Target, the cobalamin biosynthesis protein CbiX from Nitrospirales (possibly a single domain of it): MKALVMIAHGSRREEANAEFIALVGQVKTAVGSKCDFVEHCFLEIASPSLAEAIEHMIENGATYISIFPYFLNSGNHVLRDLPEIADRLTRQYPDCTITLLPYFGTFKGIAELISRHIPGNT

Starting nanobody, numbered sequentially along the chain: QVQLVESGGGSVQAGGSLRLSCAASGTTSSIRTMGWFRQAPGKEREGVAALIIGSGTTYYADSVKGRFTVSLDNAKNTVYLQMNSLKPEDTALYYCAAVNFIIQGLLGPEYFSYWGQGTQVTVSA

Modelled complex:
Amino acid sequence: MKALVMIAHGSRREEANAEFIALVGQVKTAVGSKCDFVEHCFLEIASPSLAEAIEHMIENGATYISIFPYFLNSGNHVLRDLPEIADRLTRQYPDCTITLLPYFGTFKGIAELISRHIPGNT
Amino acid sequence: QVQLVESGGGSVQAGGSLRLSCAASGTTSSIRTMGWFRQAPGKEREGVAALIIGSGTTYYADSVKGRFTVSLDNAKNTVYLQMNSLKPEDTALYYCAAVNFIIQGLLGPEYFSYWGQGTQVTVSA
Repeated sequence: MKALVMIAHGSRREEANAEFIALVGQVKTAVGSKCDFVEHCFLEIASPSLAEAIEHMIENGATYISIFPYFLNSGNHVLRDLPEIADRLTRQYPDCTITLLPYFGTFKGIAELISRHIPGNT
Repeated sequence: QVQLVESGGGSVQAGGSLRLSCAASGTTSSIRTMGWFRQAPGKEREGVAALIIGSGTTYYADSVKGRFTVSLDNAKNTVYLQMNSLKPEDTALYYCAAVNFIIQGLLGPEYFSYWGQGTQVTVSA
């Protein structure tokens, strides 16, 4: 079974975490039958962690897990932490295929999306 | 433990070709993504090409697309980089890299766990 886990940094401000969780719910609806599971997680501060989310999905029958990093920028700390965690989880669960997707800030179309929201002259 | 050894580097005139090899040894059954990176003097290491083990999916930097081809010989645990129509701008130290999870896309060097020592490619005008 195929799973998507979306990961954000995590915030002490609970409202920020709730905004992300709501987005994950919208993504779950949008991906439809592409994924059997769509879960959220956080790199730090908030629960669940990436490891906890992946373990939960594996316990529920996931054999293919895509990790989507919900980051706009390639901060060095985040970029090193995420690959290290993915490497560790892959060793721990060798029968599960783990895929690290490009982070959100690299998506084609972000500039166009921003442009569409800029007020025009008229 | 995975060891990566590059070979096939050298000097060539512009328009020429070289084929780089990266032989993997050790616990190679765990490797899911292999890639080629390069670093020119005074520049950051940049991704050149990557290959996903199993599916055979490949990714290329725009600067090399159409000129370079990455391929895998599973029986030999060896990945190749065929470099055609070489330009002086391709002059760099070329590194092989590997990691035990799938990387979709051509991502930075921080995503890779295992590295070779590098092989020099020099392209004269």

None of these binders has been made or tested, so every structure and binding effect is a prediction.

## Variant 1: L106M, E110Q

L106M and E110Q, both in CDR3, are expected to help. The binder's L106 has no steady contact, whereas methionine lies against target L100, L101 and P102, and binder Q104 gives up its contact with P102. Position 110 touches target L79 either way. Methionine's flexible reach into a nonpolar patch is the likelier cause, though neither mutation is tried alone. This variant becomes the baseline.

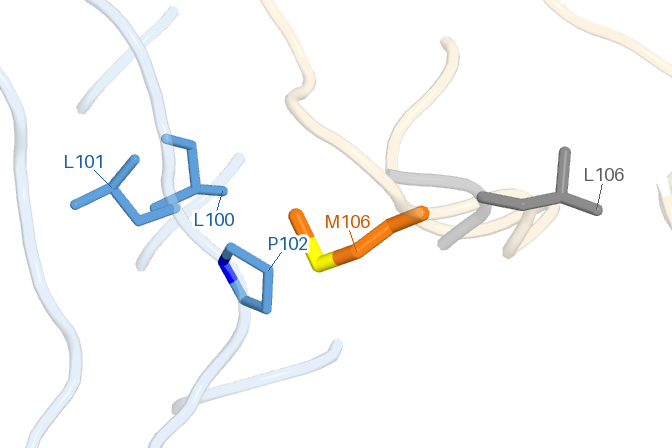
L106M beside target L100, L101 and P102, with the old side chain gray, the new one orange and target residues blue. Each close-up shows one of several predicted models, with close polar atoms joined by dashes; the description keeps to bonds found in a majority of the models.

## Variant 2: N100Y, F101Q, I102V

This CDR3 triple is predicted to bind much more weakly, and it has no reliable docked position. In the baseline, N100 hydrogen-bonds to target D87, F101 rests on target P83, A86, D87 and L100, and I102 sits along a target strand. Polar glutamine may suit F101's largely nonpolar site poorly, but all three are suspects.

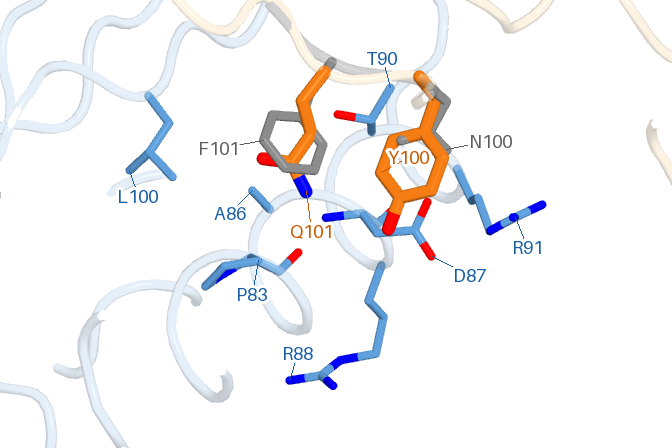
F101Q and N100Y, laid onto the baseline pose, near target P83, D87, T90 and L100.

## Variant 3: I102M, Y111L

For I102M with Y111L in CDR3, the predicted effect is strongly negative. Binder I102 forms backbone hydrogen bonds with target I98 and L100, while Y111 covers target P83 and L100. The variant's placement is uncertain, perhaps because it loses both a strand-favoring branched residue and a broad ring.

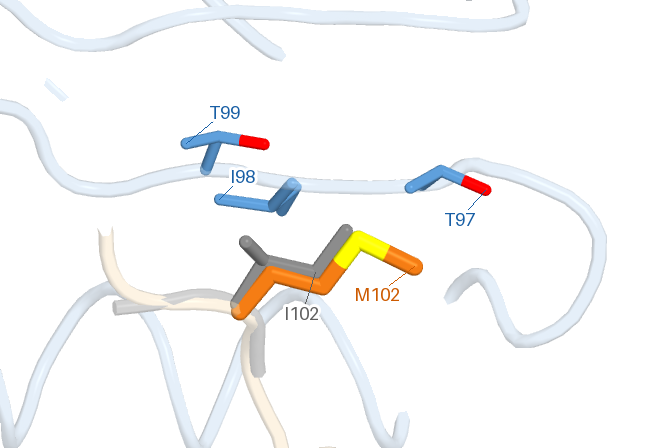
I102M with target T97, I98 and T99.

## Variant 4: F101L, Y111D

F101L plus Y111D is expected to hurt badly, leaving no dependable model of the complex. Both original rings lean on target P83 and L100. Leucine keeps the nonpolar character, whereas aspartate would bring a charge to that greasy surface, making it the more suspicious change.

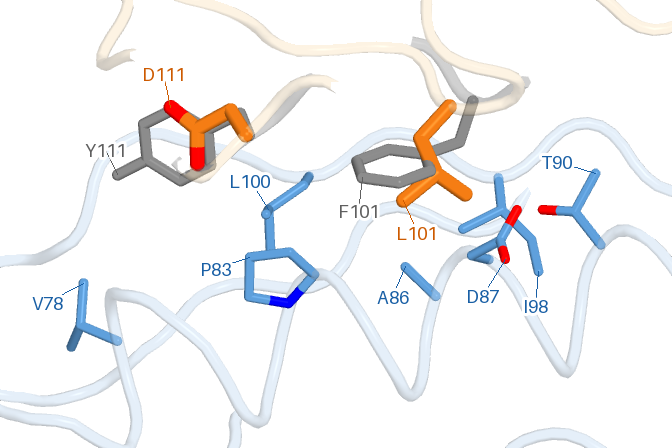
F101L and Y111D on the baseline pose, near target P83, A86, D87 and L100.

## Variant 5: N100H, I102H

With N100H and I102H, the nanobody is predicted to bind far more weakly. Its pose is unresolved, so the new contacts are unknown. Histidine might miss asparagine's hydrogen bond to target D87, or fit against target T99 less well than isoleucine.

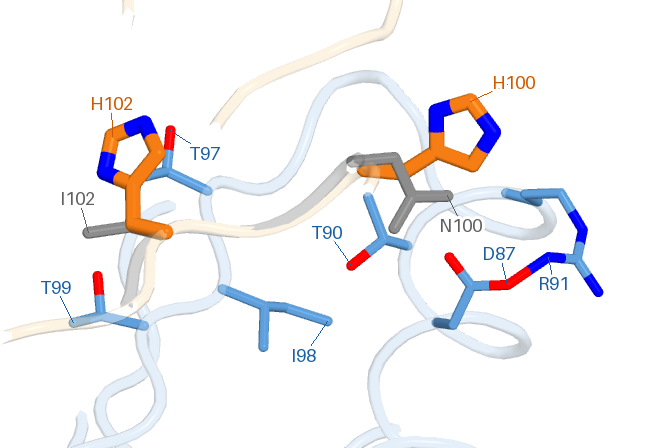
I102H and N100H among target D87, T90, T97 and T99.

## Variant 6: F101K, Y111N

The predicted effect of F101K and Y111N is sharply negative, with no convincing binding mode. Lysine could in principle pair with target D87, but swapping both rings for polar groups probably strips the hydrophobic cover from target P83 and L100.

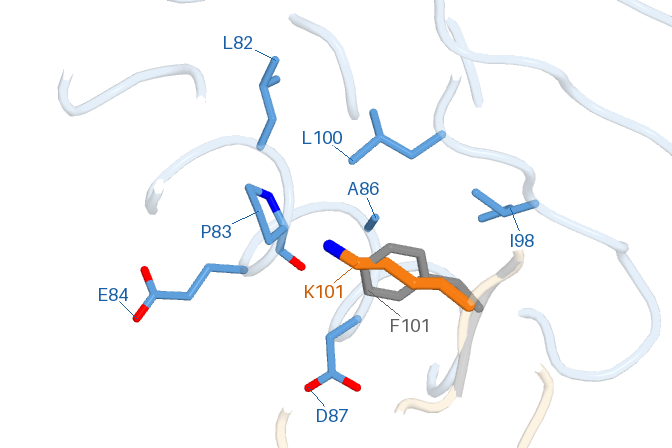
F101K, overlaid on the baseline pose, near target P83, A86, D87 and L100.

## Variant 7: F101W, Q104Y

Combining F101W with Q104Y in CDR3 is expected to hurt a great deal. Binder Q104 makes a backbone hydrogen bond to target L100 and touches target L101. The variant cannot be placed with confidence, possibly because the larger rings crowd a segment that must lie close to the target's backbone.

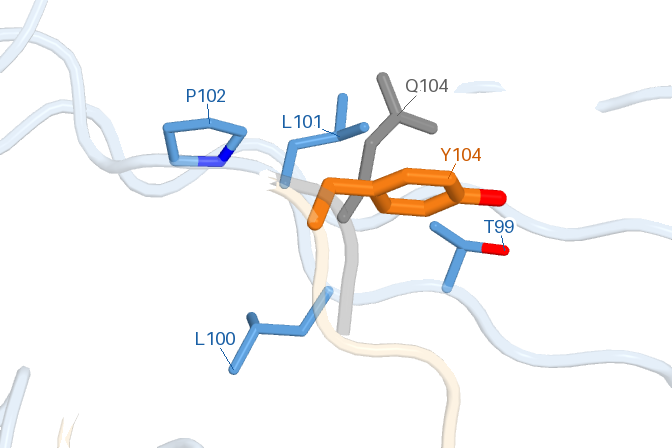
Q104Y on the baseline pose, beside target T99, L100, L101 and P102.

## Variant 8: F101L, I102L

F101L together with I102L is predicted to bind much more weakly, and no trustworthy pose emerges. Both side chains stay hydrophobic, so shape may matter. Leucine lacks the branch next to the backbone that could help binder I102 stay extended against target I98 and L100.

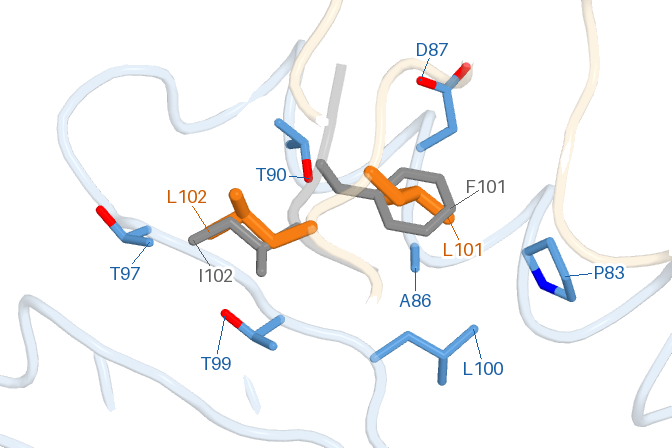
F101L and I102L near target A86, D87, T97 and T99.

## Variant 9: F101N, Y111A, Y114E

F101N, Y111A and Y114E, all in CDR3, have a strongly negative predicted effect. Binder Y114 hydrogen-bonds to target R91, and glutamate might offer a salt bridge instead, but the docking is too uncertain to tell. Removing both rings from target P83 and L100 plausibly outweighs any gain.

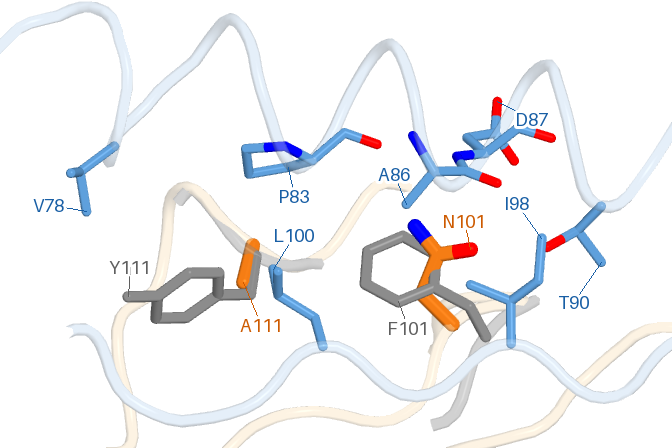
F101N and Y111A, laid onto the baseline pose, near target P83, A86 and L100.

## Variant 10: R32K, N100R

R32K in CDR1 and N100R in CDR3 are expected to help. Position 32 only grazes target T97 before and after. Arginine at 100 loses the hydrogen bond to D87 and just brushes target T90, while binder F101 gains a contact with target I98. A positive charge near D87 may be favorable, but the contacts do not clearly explain the gain. Both mutations enter the baseline.

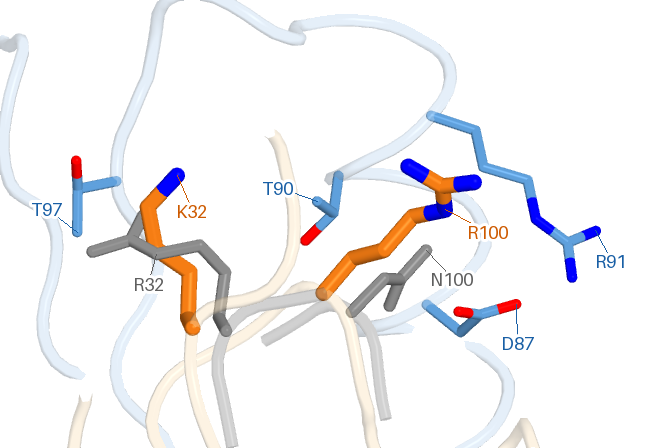
N100R and R32K with target D87, T90, R91 and T97.

## Variant 11: I103W, Q110W

Two CDR3 tryptophans, I103W and Q110W, are predicted to make binding far weaker. The original residues make only glancing contact, I103 with target L100 and Q110 with target L79 and P83. No stable placement is found, a hint that light contact need not mean spare room.

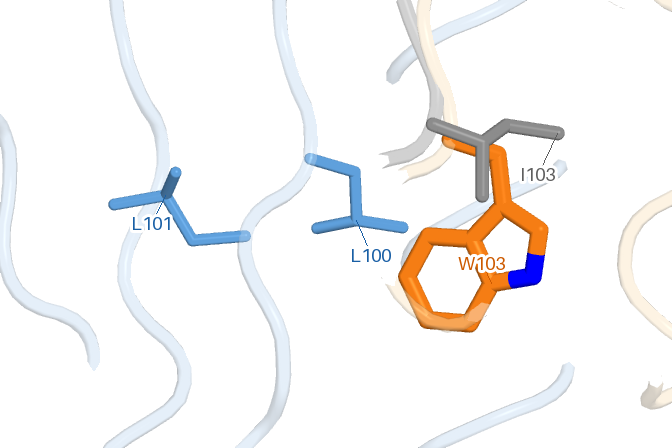
I103W beside target L100 and L101.

## Variant 12: I102F, Y111L

I102F with Y111L is expected to hurt severely, and the modelled complex is unreliable. Binder I102 lies across target T97 and T99, where a phenyl ring might disturb the backbone pairing. Leucine at 111 may also cover less of target P83 and L100.

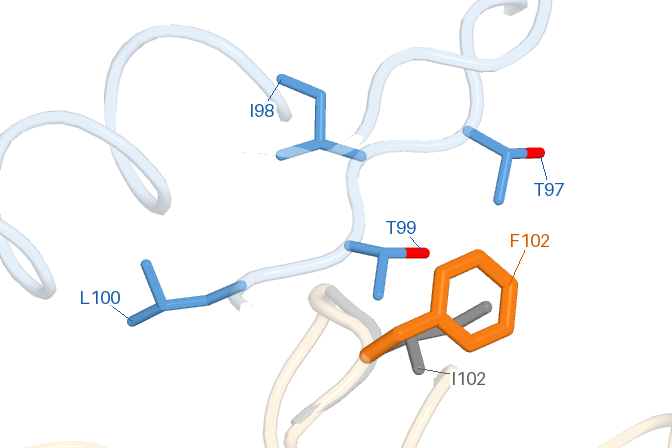
I102F on the baseline pose, along target T97 to L100.

## Variant 13: V99A, F101L, Q104M

The CDR3 set V99A, F101L and Q104M is predicted to bind much more tightly, and it becomes the baseline. Position 99 has no steady contact in either form. Leucine at 101 keeps target A86, D87 and I98, trading P83 and L100 for T90. Methionine at 104 keeps its predecessor's backbone bond and its contact with target L101, and adds target T99 and P102. Binder R100 now forms a salt bridge with D87 and a hydrogen bond to T90.

A smaller residue at 101 may let the loop settle against the helix, though no single mutation can be credited. F101L also appears in variants 4 and 8, so its value seems to depend on the surrounding residues.

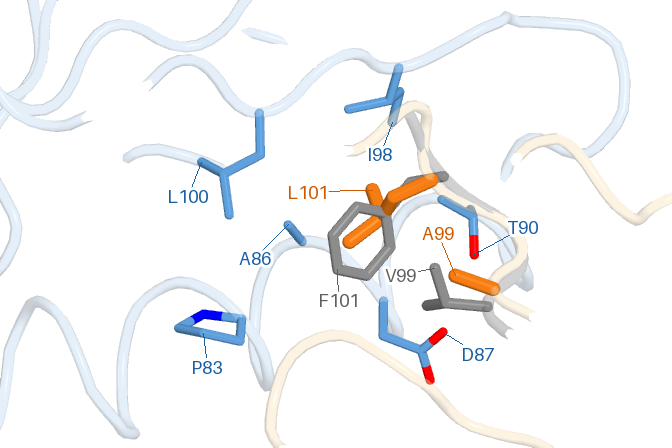
F101L and V99A, shown with target A86, D87, T90 and I98.

## Variant 14: R100K, I103F

For R100K and I103F, the predicted effect is heavily negative, with no credible pose. Binder R100 engages both D87 and T90, despite the nearby like charge of target R91. Lysine keeps the charge but may not span both partners, and a ring at 103 could be too bulky.

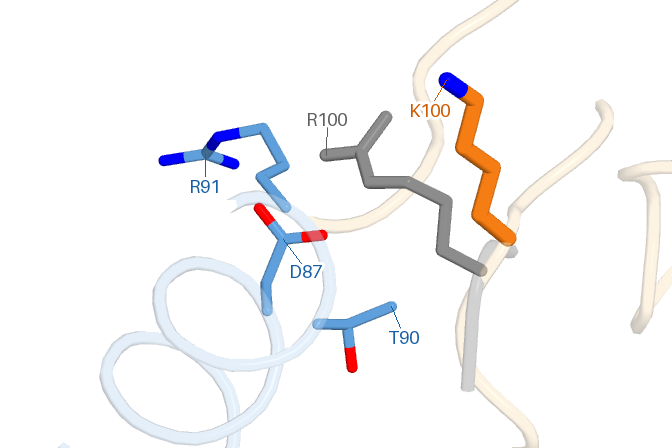
R100K with target D87, T90 and R91.

## Variant 15: I103K, S113T

I103K and S113T, both in CDR3, are expected to hurt greatly, and the binding mode becomes uncertain. Lysine would put a charge near nonpolar target L100, and threonine's extra methyl might disturb the hydrogen bond from binder S113 to target D87.

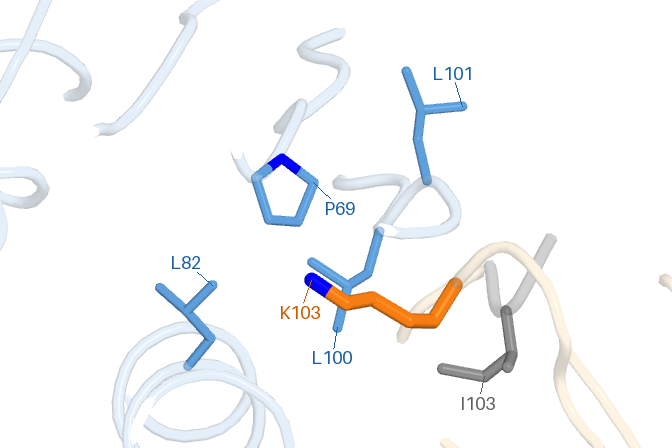
I103K, overlaid on the baseline pose, near target L82, L100 and L101.

## Variant 16: I102V, Y111L

I102V with Y111L is predicted to bind more weakly. The complex holds together: valine keeps both backbone bonds and the contact with target T99 but loses T97, while leucine keeps target P83 but loses L100. Each smaller side chain covers less surface, which probably explains the drop.

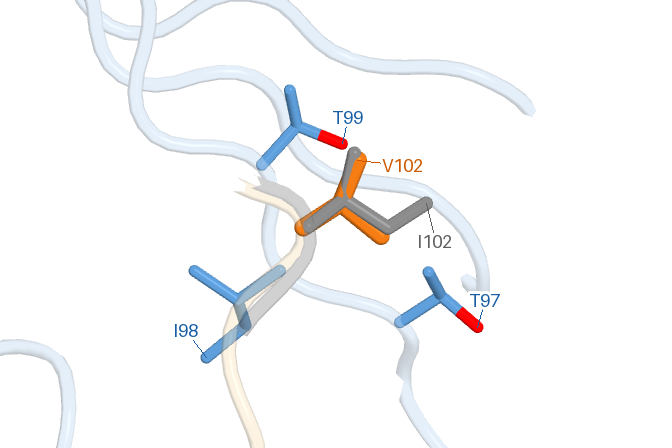
I102V along target T97, I98 and T99.

## Variant 17: L101A, I103F

L101A plus I103F has a large negative predicted effect and yields no dependable pose. Alanine is probably too short to replace leucine against target A86, D87, T90 and I98. I103F, shared with variant 14, may also contribute.

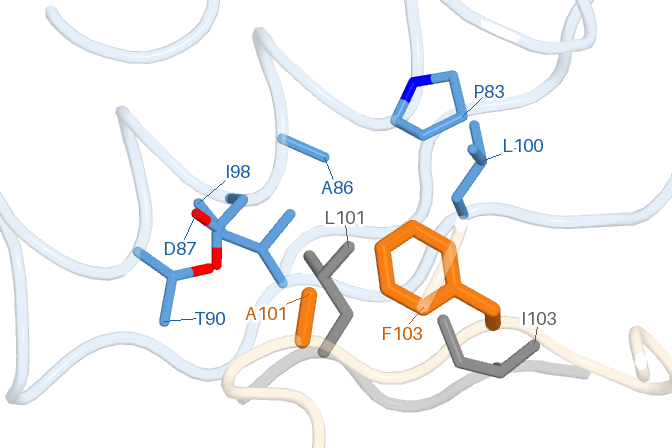
L101A and I103F near target A86, T90, I98 and L100.

## Variant 18: L101R, Y111L

L101R and Y111L are expected to hurt substantially, leaving the nanobody's position unclear. Variant 16 keeps its pose with Y111L, so suspicion falls mainly on arginine, a long, charged group in the largely nonpolar site between the target's helix and strand.

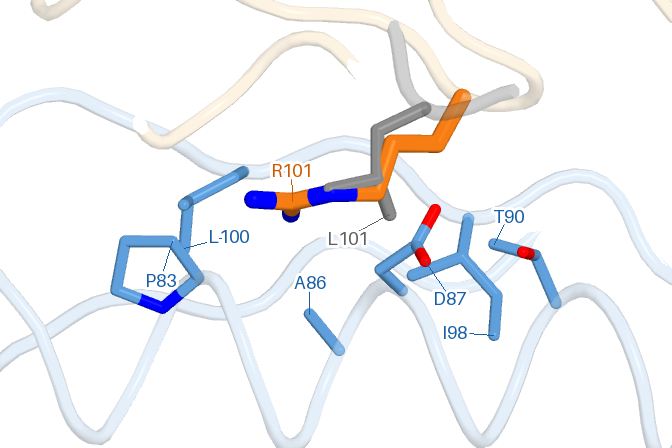
L101R on the baseline pose, near target A86, D87, T90 and I98.

## The final design

The best design is variant 13, which carries R32K, V99A, N100R, F101L, Q104M, L106M and E110Q. It is predicted to bind much more tightly than the starting nanobody, with a confidently modelled interface.

Final sequence: QVQLVESGGGSVQAGGSLRLSCAASGTTSSIKTMGWFRQAPGKEREGVAALIIGSGTTYYADSVKGRFTVSLDNAKNTVYLQMNSLKPEDTALYYCAAARLIIMGMLGPQYFSYWGQGTQVTVSA

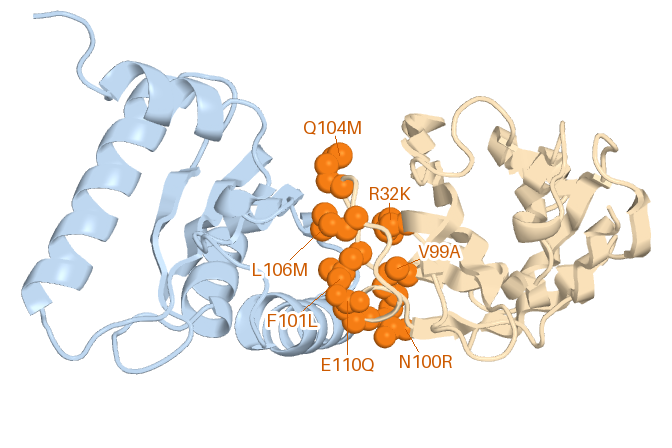
The final complex, with the target pale blue, the binder pale orange and side chains that differ from the start as orange spheres.

## What this target wants

The predictions favor a CDR3 that pairs its backbone with target I98 and L100 through binder positions 102 and 104. Isoleucine is preferred at 102, where it spans target T97 and T99. Methionines at 104 and 106 suit the nonpolar loop at target L101 and P102, and tyrosine at 111 covers target P83 and L100.

On the helix, they favor a mid-sized hydrophobic residue at binder 101, leucine in the final setting, with R100 and S113 supplying polar partners for target D87.

They disfavor polar or charged residues at binder 101 and 111, a smaller residue at 111, unbranched or ring side chains at 102, and bulk or charge at 103. Since every mutation is made alongside others, these preferences are inferred from combinations.